Student: Which surface of the target, a DUF6455 domain-containing protein from Thalassovita, does this nanobody cover?

Target: MQNDTPNRRHMELFHHMAEALGVDLEKEILSGRMKLGDLTTSIERCKQCAGPGACRAWLDHARPGLEASTPSYCRNSEMLQIQRVMSHLPQE

Starting nanobody: QVQLQESGGGLVQAGGSLRLSCVASGRISSNYAFVWFRQAPGKERKFVAAIYGSYANYAESVKGRFTISRDNAKNTVHLQMNSLKPEDTAVYYCHSREVTSSPHYWGKGTQVTVSS

This is the structural model for those sequences.
Amino acid sequence: MQNDTPNRRHMELFHHMAEALGVDLEKEILSGRMKLGDLTTSIERCKQCAGPGACRAWLDHARPGLEASTPSYCRNSEMLQIQRVMSHLPQE
Amino acid sequence: QVQLQESGGGLVQAGGSLRLSCVASGRISSNYAFVWFRQAPGKERKFVAAIYGSYANYAESVKGRFTISRDNAKNTVHLQMNSLKPEDTAVYYCHSREVTSSPHYWGKGTQVTVSS
């Protein structure tokens, strides 16, 4: 079953969504704020999404780093929001 | 506008437990994340734990000992602190921010002192 095209497509959509919200996935993984297992789970949620076309259309108009929230149908919304909060916590 | 009030601090012996509460008042929704920070005297304020929706995150130094939880019906966030160590001594602050916007709020803090 190792056709990675669906995994690659959904990873690209998830990565693009994270960028829209200002979440740098590579930095979060390297810092330990996000675990690799969380990334895998997020991609699996994305693969179960009924709307990859709507997601891509939304992302085509999104402003990198400037979007306050995901579209309402995104199943990774809560995960991305806490990750953004973590990335912007005060250095105190 | 949101106001935060921490409680549950105190003096406890090493190995003991405390449960902190942060009661939020004002216009609170599910769209708020809550974070516990702590600050030891003369030190920087440091992240302890955060919760948003069904997700929680912890500083490595407290994983397995502290648990953050949220009771939406009571607009309250808890920090259960087990196996306390003297290095956990600090003022603990509740912090909240709406995840879709910039406003954020801080409580006044509650002192936790762990004696050996």

Tutor: Mainly a helix running from the target's E78 through I82, V85 and M86, and the tail beyond it, including L89. The binder's CDR2 lies toward the E78 end, CDR3 alongside, and the framework against the tail. Numbering is sequential along each chain, not by an antibody scheme. All structures and binding outcomes here are computed, not measured.

Student: Each variant is compared with its parent, the best design so far. How would A56I fare?

Tutor: Likely worse than the parent. The binder's A56, in CDR2, only grazes the target's I82, and with isoleucine no reliable complex emerges. The branched side chain may be hard to accommodate in this version of the loop.

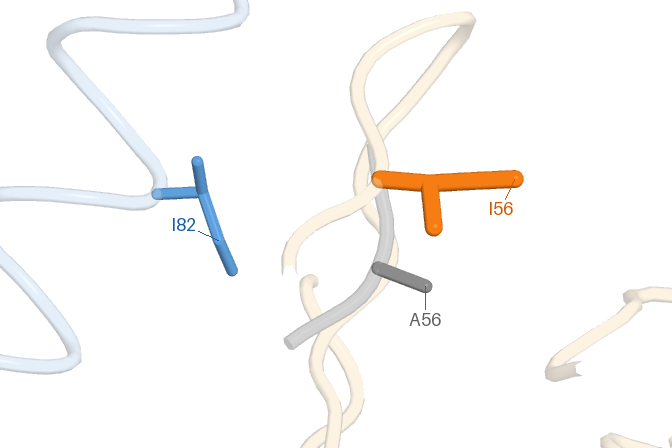
A56I near target I82, with the old side chain gray, the new one orange and target residues blue. Throughout, dashed lines are the polar contacts of just the one model drawn; only those that persist from model to model count as bonds in the text.

Student: Does T100S increase binding, decrease it or leave it unchanged?

Tutor: Predicted binding is about unchanged, so the parent stays. Either residue at this CDR3 position rests against A68 in a target loop, suggesting that threonine's extra methyl adds little.

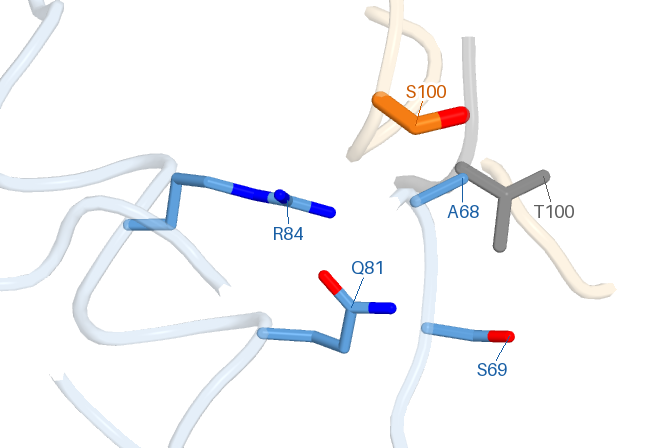
T100S with target A68, S69, Q81 and R84.

Student: Would the binder bind better or worse after V35I and N57T?

Tutor: Better, by the prediction, and this becomes the parent. In CDR1, V35 packs against the target's L89, whereas I35 only brushes it and V85. In CDR2, N57 lies against the target's M86, whereas T57 lightly touches it and I82. The binder's F47 also leaves L89, and its Y55 loses a hydrogen bond to the target's R45. These contacts don't explain the gain, and neither substitution can take sole credit.

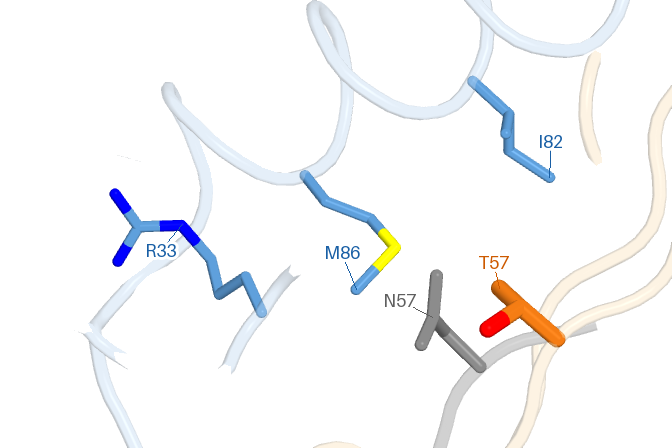
N57T with target R33, I82 and M86.

Student: What do S54N and T100S together do to the bound state?

Tutor: The modelled bound state is destabilised. The binder's S54 hydrogen-bonds to the target's E78 through both backbone and side chain; N54 keeps only the backbone bond, and the pose shifts. Position 100 still meets the target's A68. Since T100S was neutral earlier, the lost serine hydroxyl is the likelier cause, though it isn't tested alone.

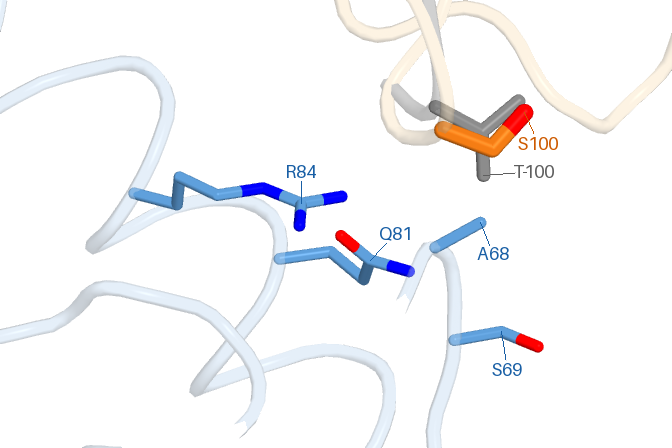
T100S with target A68, S69, Q81 and R84.

Student: Were the binder to carry Y55E, how would it compare?

Tutor: Likely worse. The binder's Y55 covers the target's M79 and I82, and the glutamate variant finds no convincing pose. It plausibly suffers both from losing that nonpolar cover and from bringing a negative charge near the target's E78.

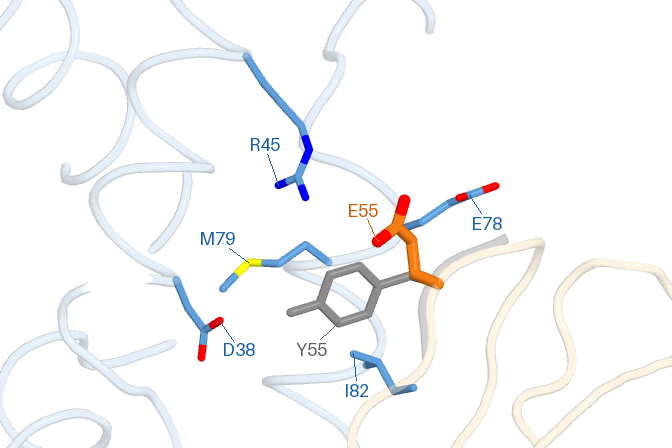
Y55E laid onto the parent's pose, with target D38, E78, M79 and I82.

Student: How would you classify the effect of Y32F, Y52L and Y55T?

Tutor: Predicted binding is increased, and all three are carried forward. Position 32 has no lasting target contact either way. L52 sits against the target's E78, Q81 and I82, as the tyrosine did. T55 retains M79 and I82 while hydrogen-bonding to E78 through its backbone and hydroxyl.

The binder's T57 now also hydrogen-bonds to the target's K35 and D38 and meets M79, although A50 loses its contact with I82 and T100 its contact with A68. Smaller side chains may let CDR2 settle into this polar network, but the credit belongs to the set.

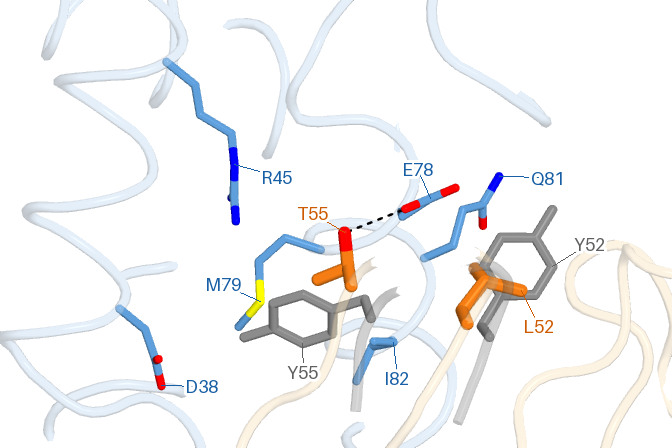
Y55T and Y52L with target D38, E78, M79, Q81 and I82.

Student: Better or worse after T57V?

Tutor: Worse, apparently, in the model. Valine has nearly threonine's shape, with a methyl replacing the hydroxyl. It packs against the target's M79 and I82 but cannot keep the hydrogen bonds to K35 and D38, and the binder's Y58 loses its backbone bond to K35 too. That suggests the hydroxyl matters beyond simply filling space.

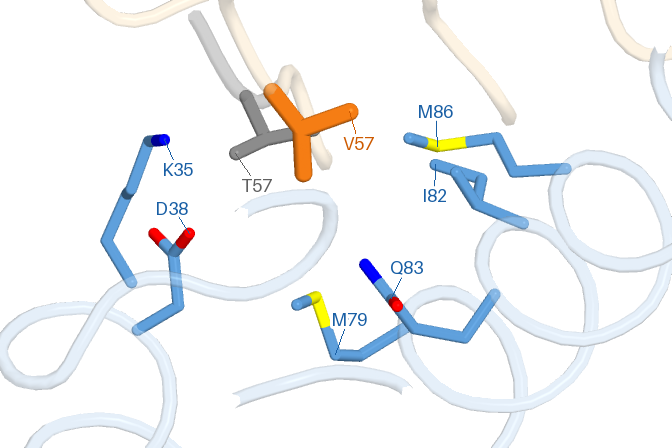
T57V with target K35, D38, M79 and I82.

Student: What is the impact of T55L on the bound state?

Tutor: It is predicted to be strongly destabilised, with no dependable pose. Leucine might suit the target's M79 and I82, but it lacks the hydroxyl that T55 offers E78. Losing that bond and changing the side chain's shape could both contribute.

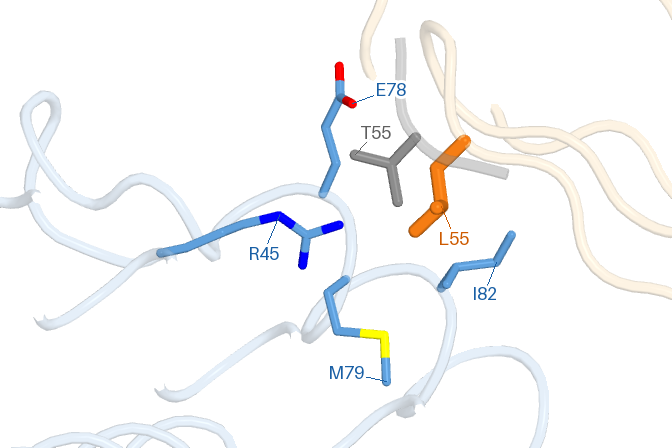
T55L with target E78, M79 and I82.

Student: How would a variant with I35V, T55Y and T100Y fare?

Tutor: Likely far worse than the parent, and no trustworthy complex forms. In the parent, I35 and T100 touch the target only lightly, while T55 is bonded to its E78. Restoring tyrosine probably disturbs that anchor, but the bulky ring at 100 or the smaller residue at 35 may share the blame.

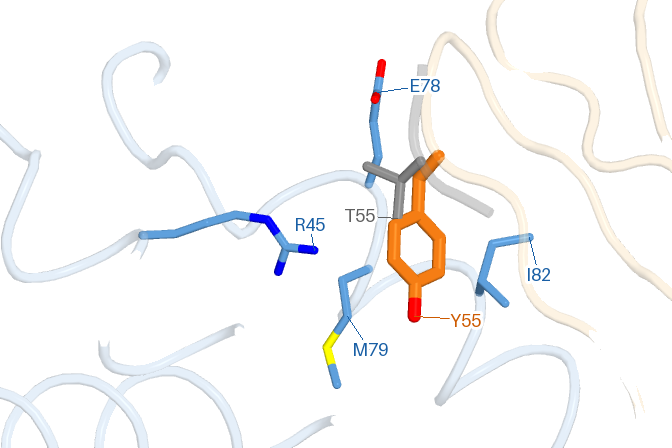
T55Y with target E78, M79 and I82.

Student: Is binding increased, decreased or unchanged by A33W and L52N?

Tutor: Greatly decreased, according to the prediction, and the binder docks differently. A33 in CDR1 just reaches the target's V85, whereas W33 lies on M86 and L89. N52 abandons leucine's place by E78, Q81 and I82 for L89 and a hydrogen bond to the backbone of P90. Added bulk at 33 and lost nonpolar surface at 52 could each dislodge the binder, and the new contacts seem not to compensate.

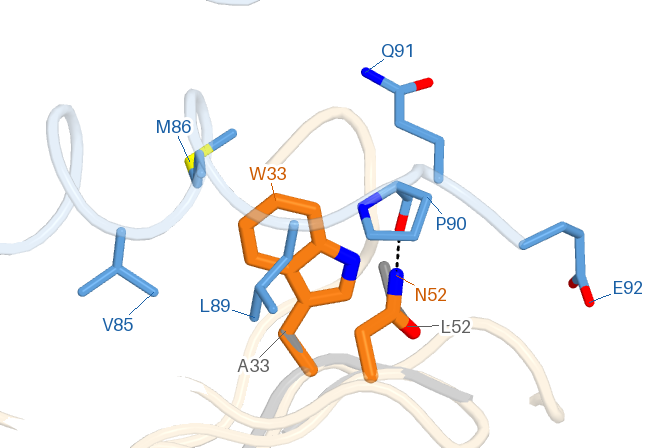
L52N and A33W, with the old binder laid onto the new pose, near target M86, L89 and P90.

Student: Would it bind better or worse with I51A, L52F and G53N?

Tutor: Much worse is the expectation, with no settled pose. In the parent, I51 skims the target's I82, L52 packs on the helix and G53 skims E78. Changing three consecutive residues may reshape CDR2 just ahead of S54 and T55, but their effects can't be separated.

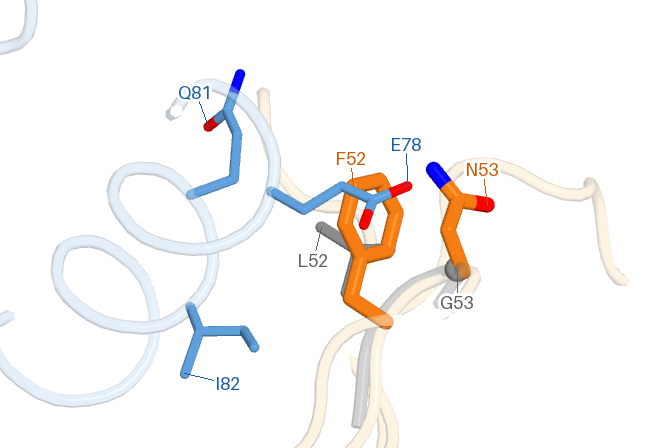
L52F and G53N laid onto the parent's pose, with target E78, Q81 and I82.

Student: How does G53M alone affect the bound state?

Tutor: The modelled state is severely destabilised, leaving no reliable pose. Although G53 hardly touches the target's E78, glycine permits tight turns that other residues resist. The loop may need that freedom, or may lack room for a side chain. Either would also fit the previous variant, which carried G53N.

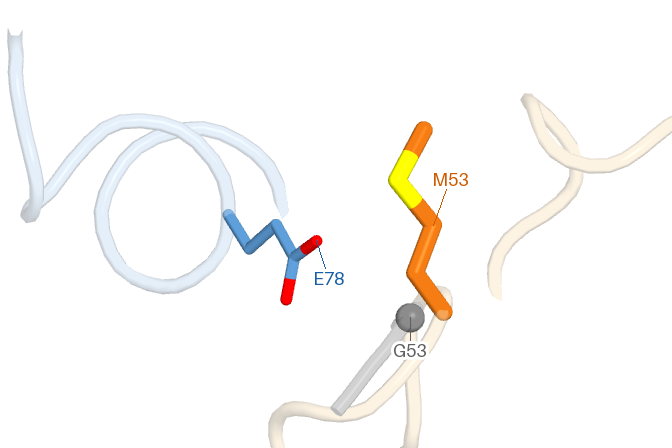
G53M beside target E78.

Student: Suppose the binder carries T55H and V99N. How does it compare?

Tutor: Likely worse, and in a different pose. H55 leaves the target's E78, M79 and I82 to lie against P90 and E92, hydrogen-bonding to the latter. In CDR3, V99's packing on the target's Q81 gives way to a hydrogen bond from N99 to Q91. Polar contacts with the tail appear a poor exchange for the hold on the helix.

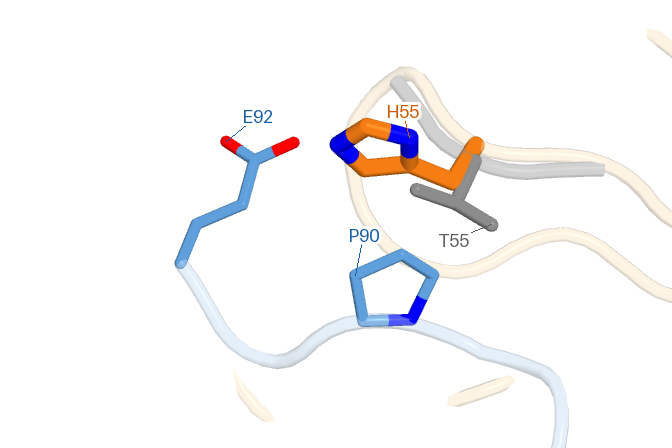
T55H, with the old binder laid onto the new pose, near target P90 and E92.

Student: How would you classify L52I, T57H and V99T?

Tutor: Predicted binding is sharply decreased, and no credible pose remains. Isoleucine moves the branch point of the side chain facing the target's I82, histidine replaces the hydroxyl bonded to K35 and D38, and threonine adds polarity against Q81. T57V makes position 57 a suspect, but nothing here isolates it.

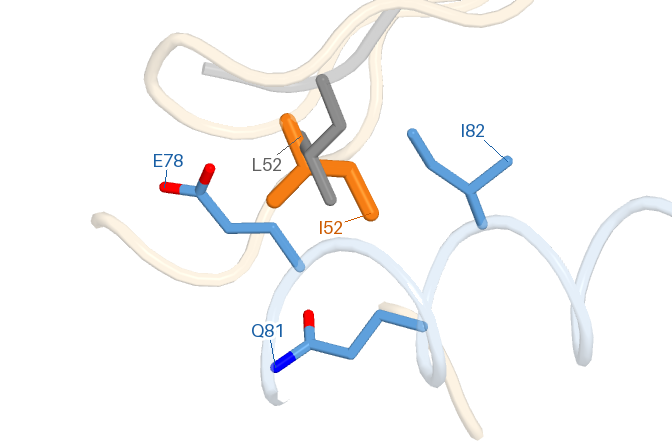
L52I with target E78, Q81 and I82.

Student: Better or worse after A33I, L52E and R97I?

Tutor: Far worse in the prediction, again without a well-defined complex. Glutamate at 52 would bring like charge to the target's E78 and a polar group to I82. The other substitutions alter both sides of the binder's approach to V85, which A33 brushes and R97 packs against, so the cause may be shared.

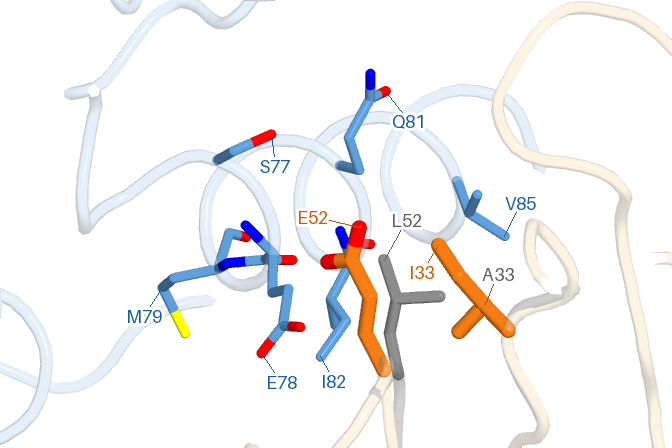
L52E and A33I laid onto the parent's pose, with target E78, Q81, I82 and V85.

Student: What happens to the bound state with T55Y and T57R?

Tutor: It is predicted to be destabilised, and the pose shifts. Y55 still covers the target's E78, M79 and I82, but without threonine's hydrogen bonds. R57 bonds to the target's Q83 and the backbone of R33 instead of K35 and D38. The binder's Y58 and E60 lose K35 and its H104 loses P90, while K46 gains E92. The longer side chains seem unable to reproduce the close polar fit of the threonines.

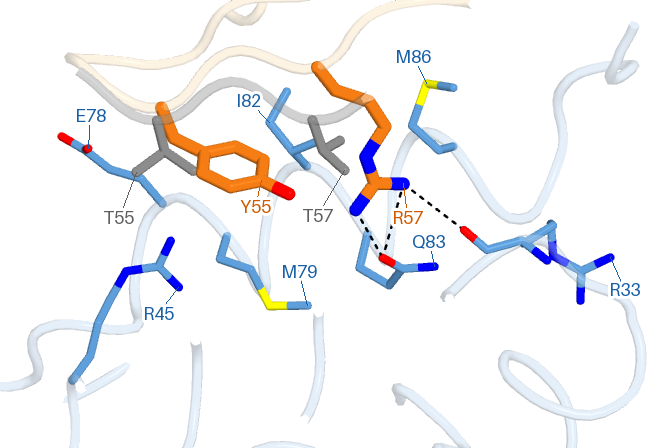
T55Y and T57R with target R33, E78, M79, I82 and Q83.

Student: How would I35V, L52F and T55Y fare against the parent?

Tutor: Likely worse. V35 remains at the edge of contact, F52 meets the same helix residues as leucine, and the binder's A50 regains the target's I82. But Y55 makes no hydrogen bond to E78, and T57, though unchanged, loses K35, D38 and M79. Rings at 52 and 55 may hold the loop away from those partners, as they perhaps did in the earlier parent.

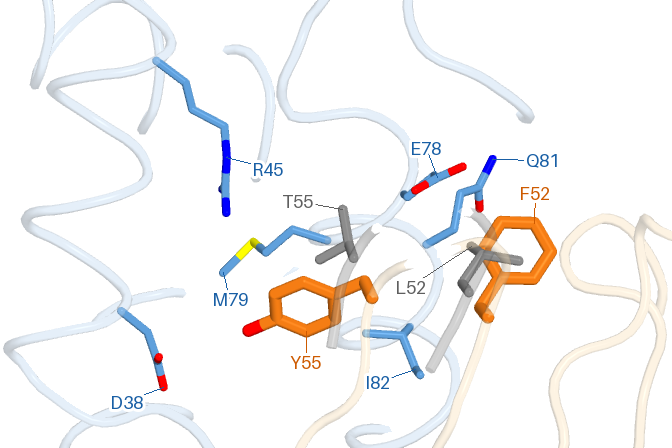
T55Y and L52F with target D38, E78, M79, Q81 and I82.

Student: And on the present parent, does A56I increase binding, decrease it or leave it unchanged?

Tutor: Predicted binding is greatly increased, and this becomes the parent. Neither alanine nor isoleucine at 56 holds a steady target contact here. Elsewhere, the binder's I35 and F37 now pack against the target's M86, and F47 against R33. Isoleucine may act indirectly, by shaping CDR2 and reseating the binder, though the contacts don't show how. The same substitution hurt the starting design, so its value apparently depends on the surrounding residues.

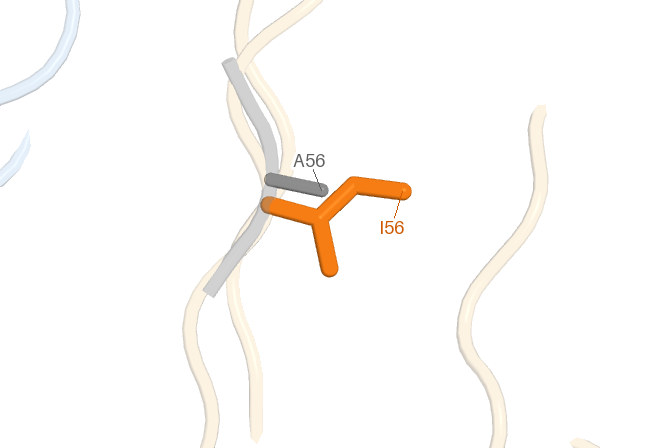
A56I, with no target residue close enough to be drawn.

Student: Which design is best overall?

Tutor: That one, carrying Y32F, V35I, Y52L, Y55T, A56I and N57T. It has a confidently modelled interface and is predicted to bind far better than the start.

Final nanobody: QVQLQESGGGLVQAGGSLRLSCVASGRISSNFAFIWFRQAPGKERKFVAAILGSTITYAESVKGRFTISRDNAKNTVHLQMNSLKPEDTAVYYCHSREVTSSPHYWGKGTQVTVSS

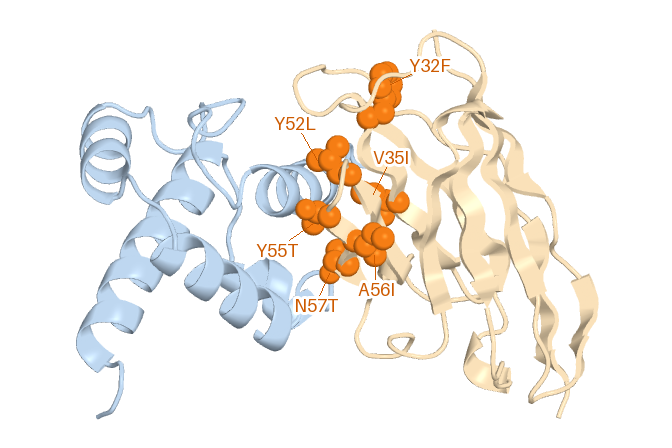
The whole final complex, with the target pale blue, the binder pale orange and side chains that differ from the start as orange spheres.

Student: So what does this target want from a binder?

Tutor: The predictions favor small hydroxyl side chains in CDR2: S54 and T55 for the target's E78, and T57 for its K35 and D38, with the Y58 backbone also holding K35. They favor leucine at 52 against the target's I82, glycine at 53, and isoleucine at 56 in this remodelled loop.

Further along, the favored design covers the target's V85, M86 and L89 with the nonpolar I35, F37, F47 and W106. In CDR3, V99 meets the target's Q81 and R84, R97 meets V85, and H95 and H104 meet L89, though none of these is tested alone.

The predictions argue against acidic residues near the target's E78, replacing G53, and trading the hydroxyls at 55 and 57 for nonpolar or bulky groups, even where the replacement still packs against the helix.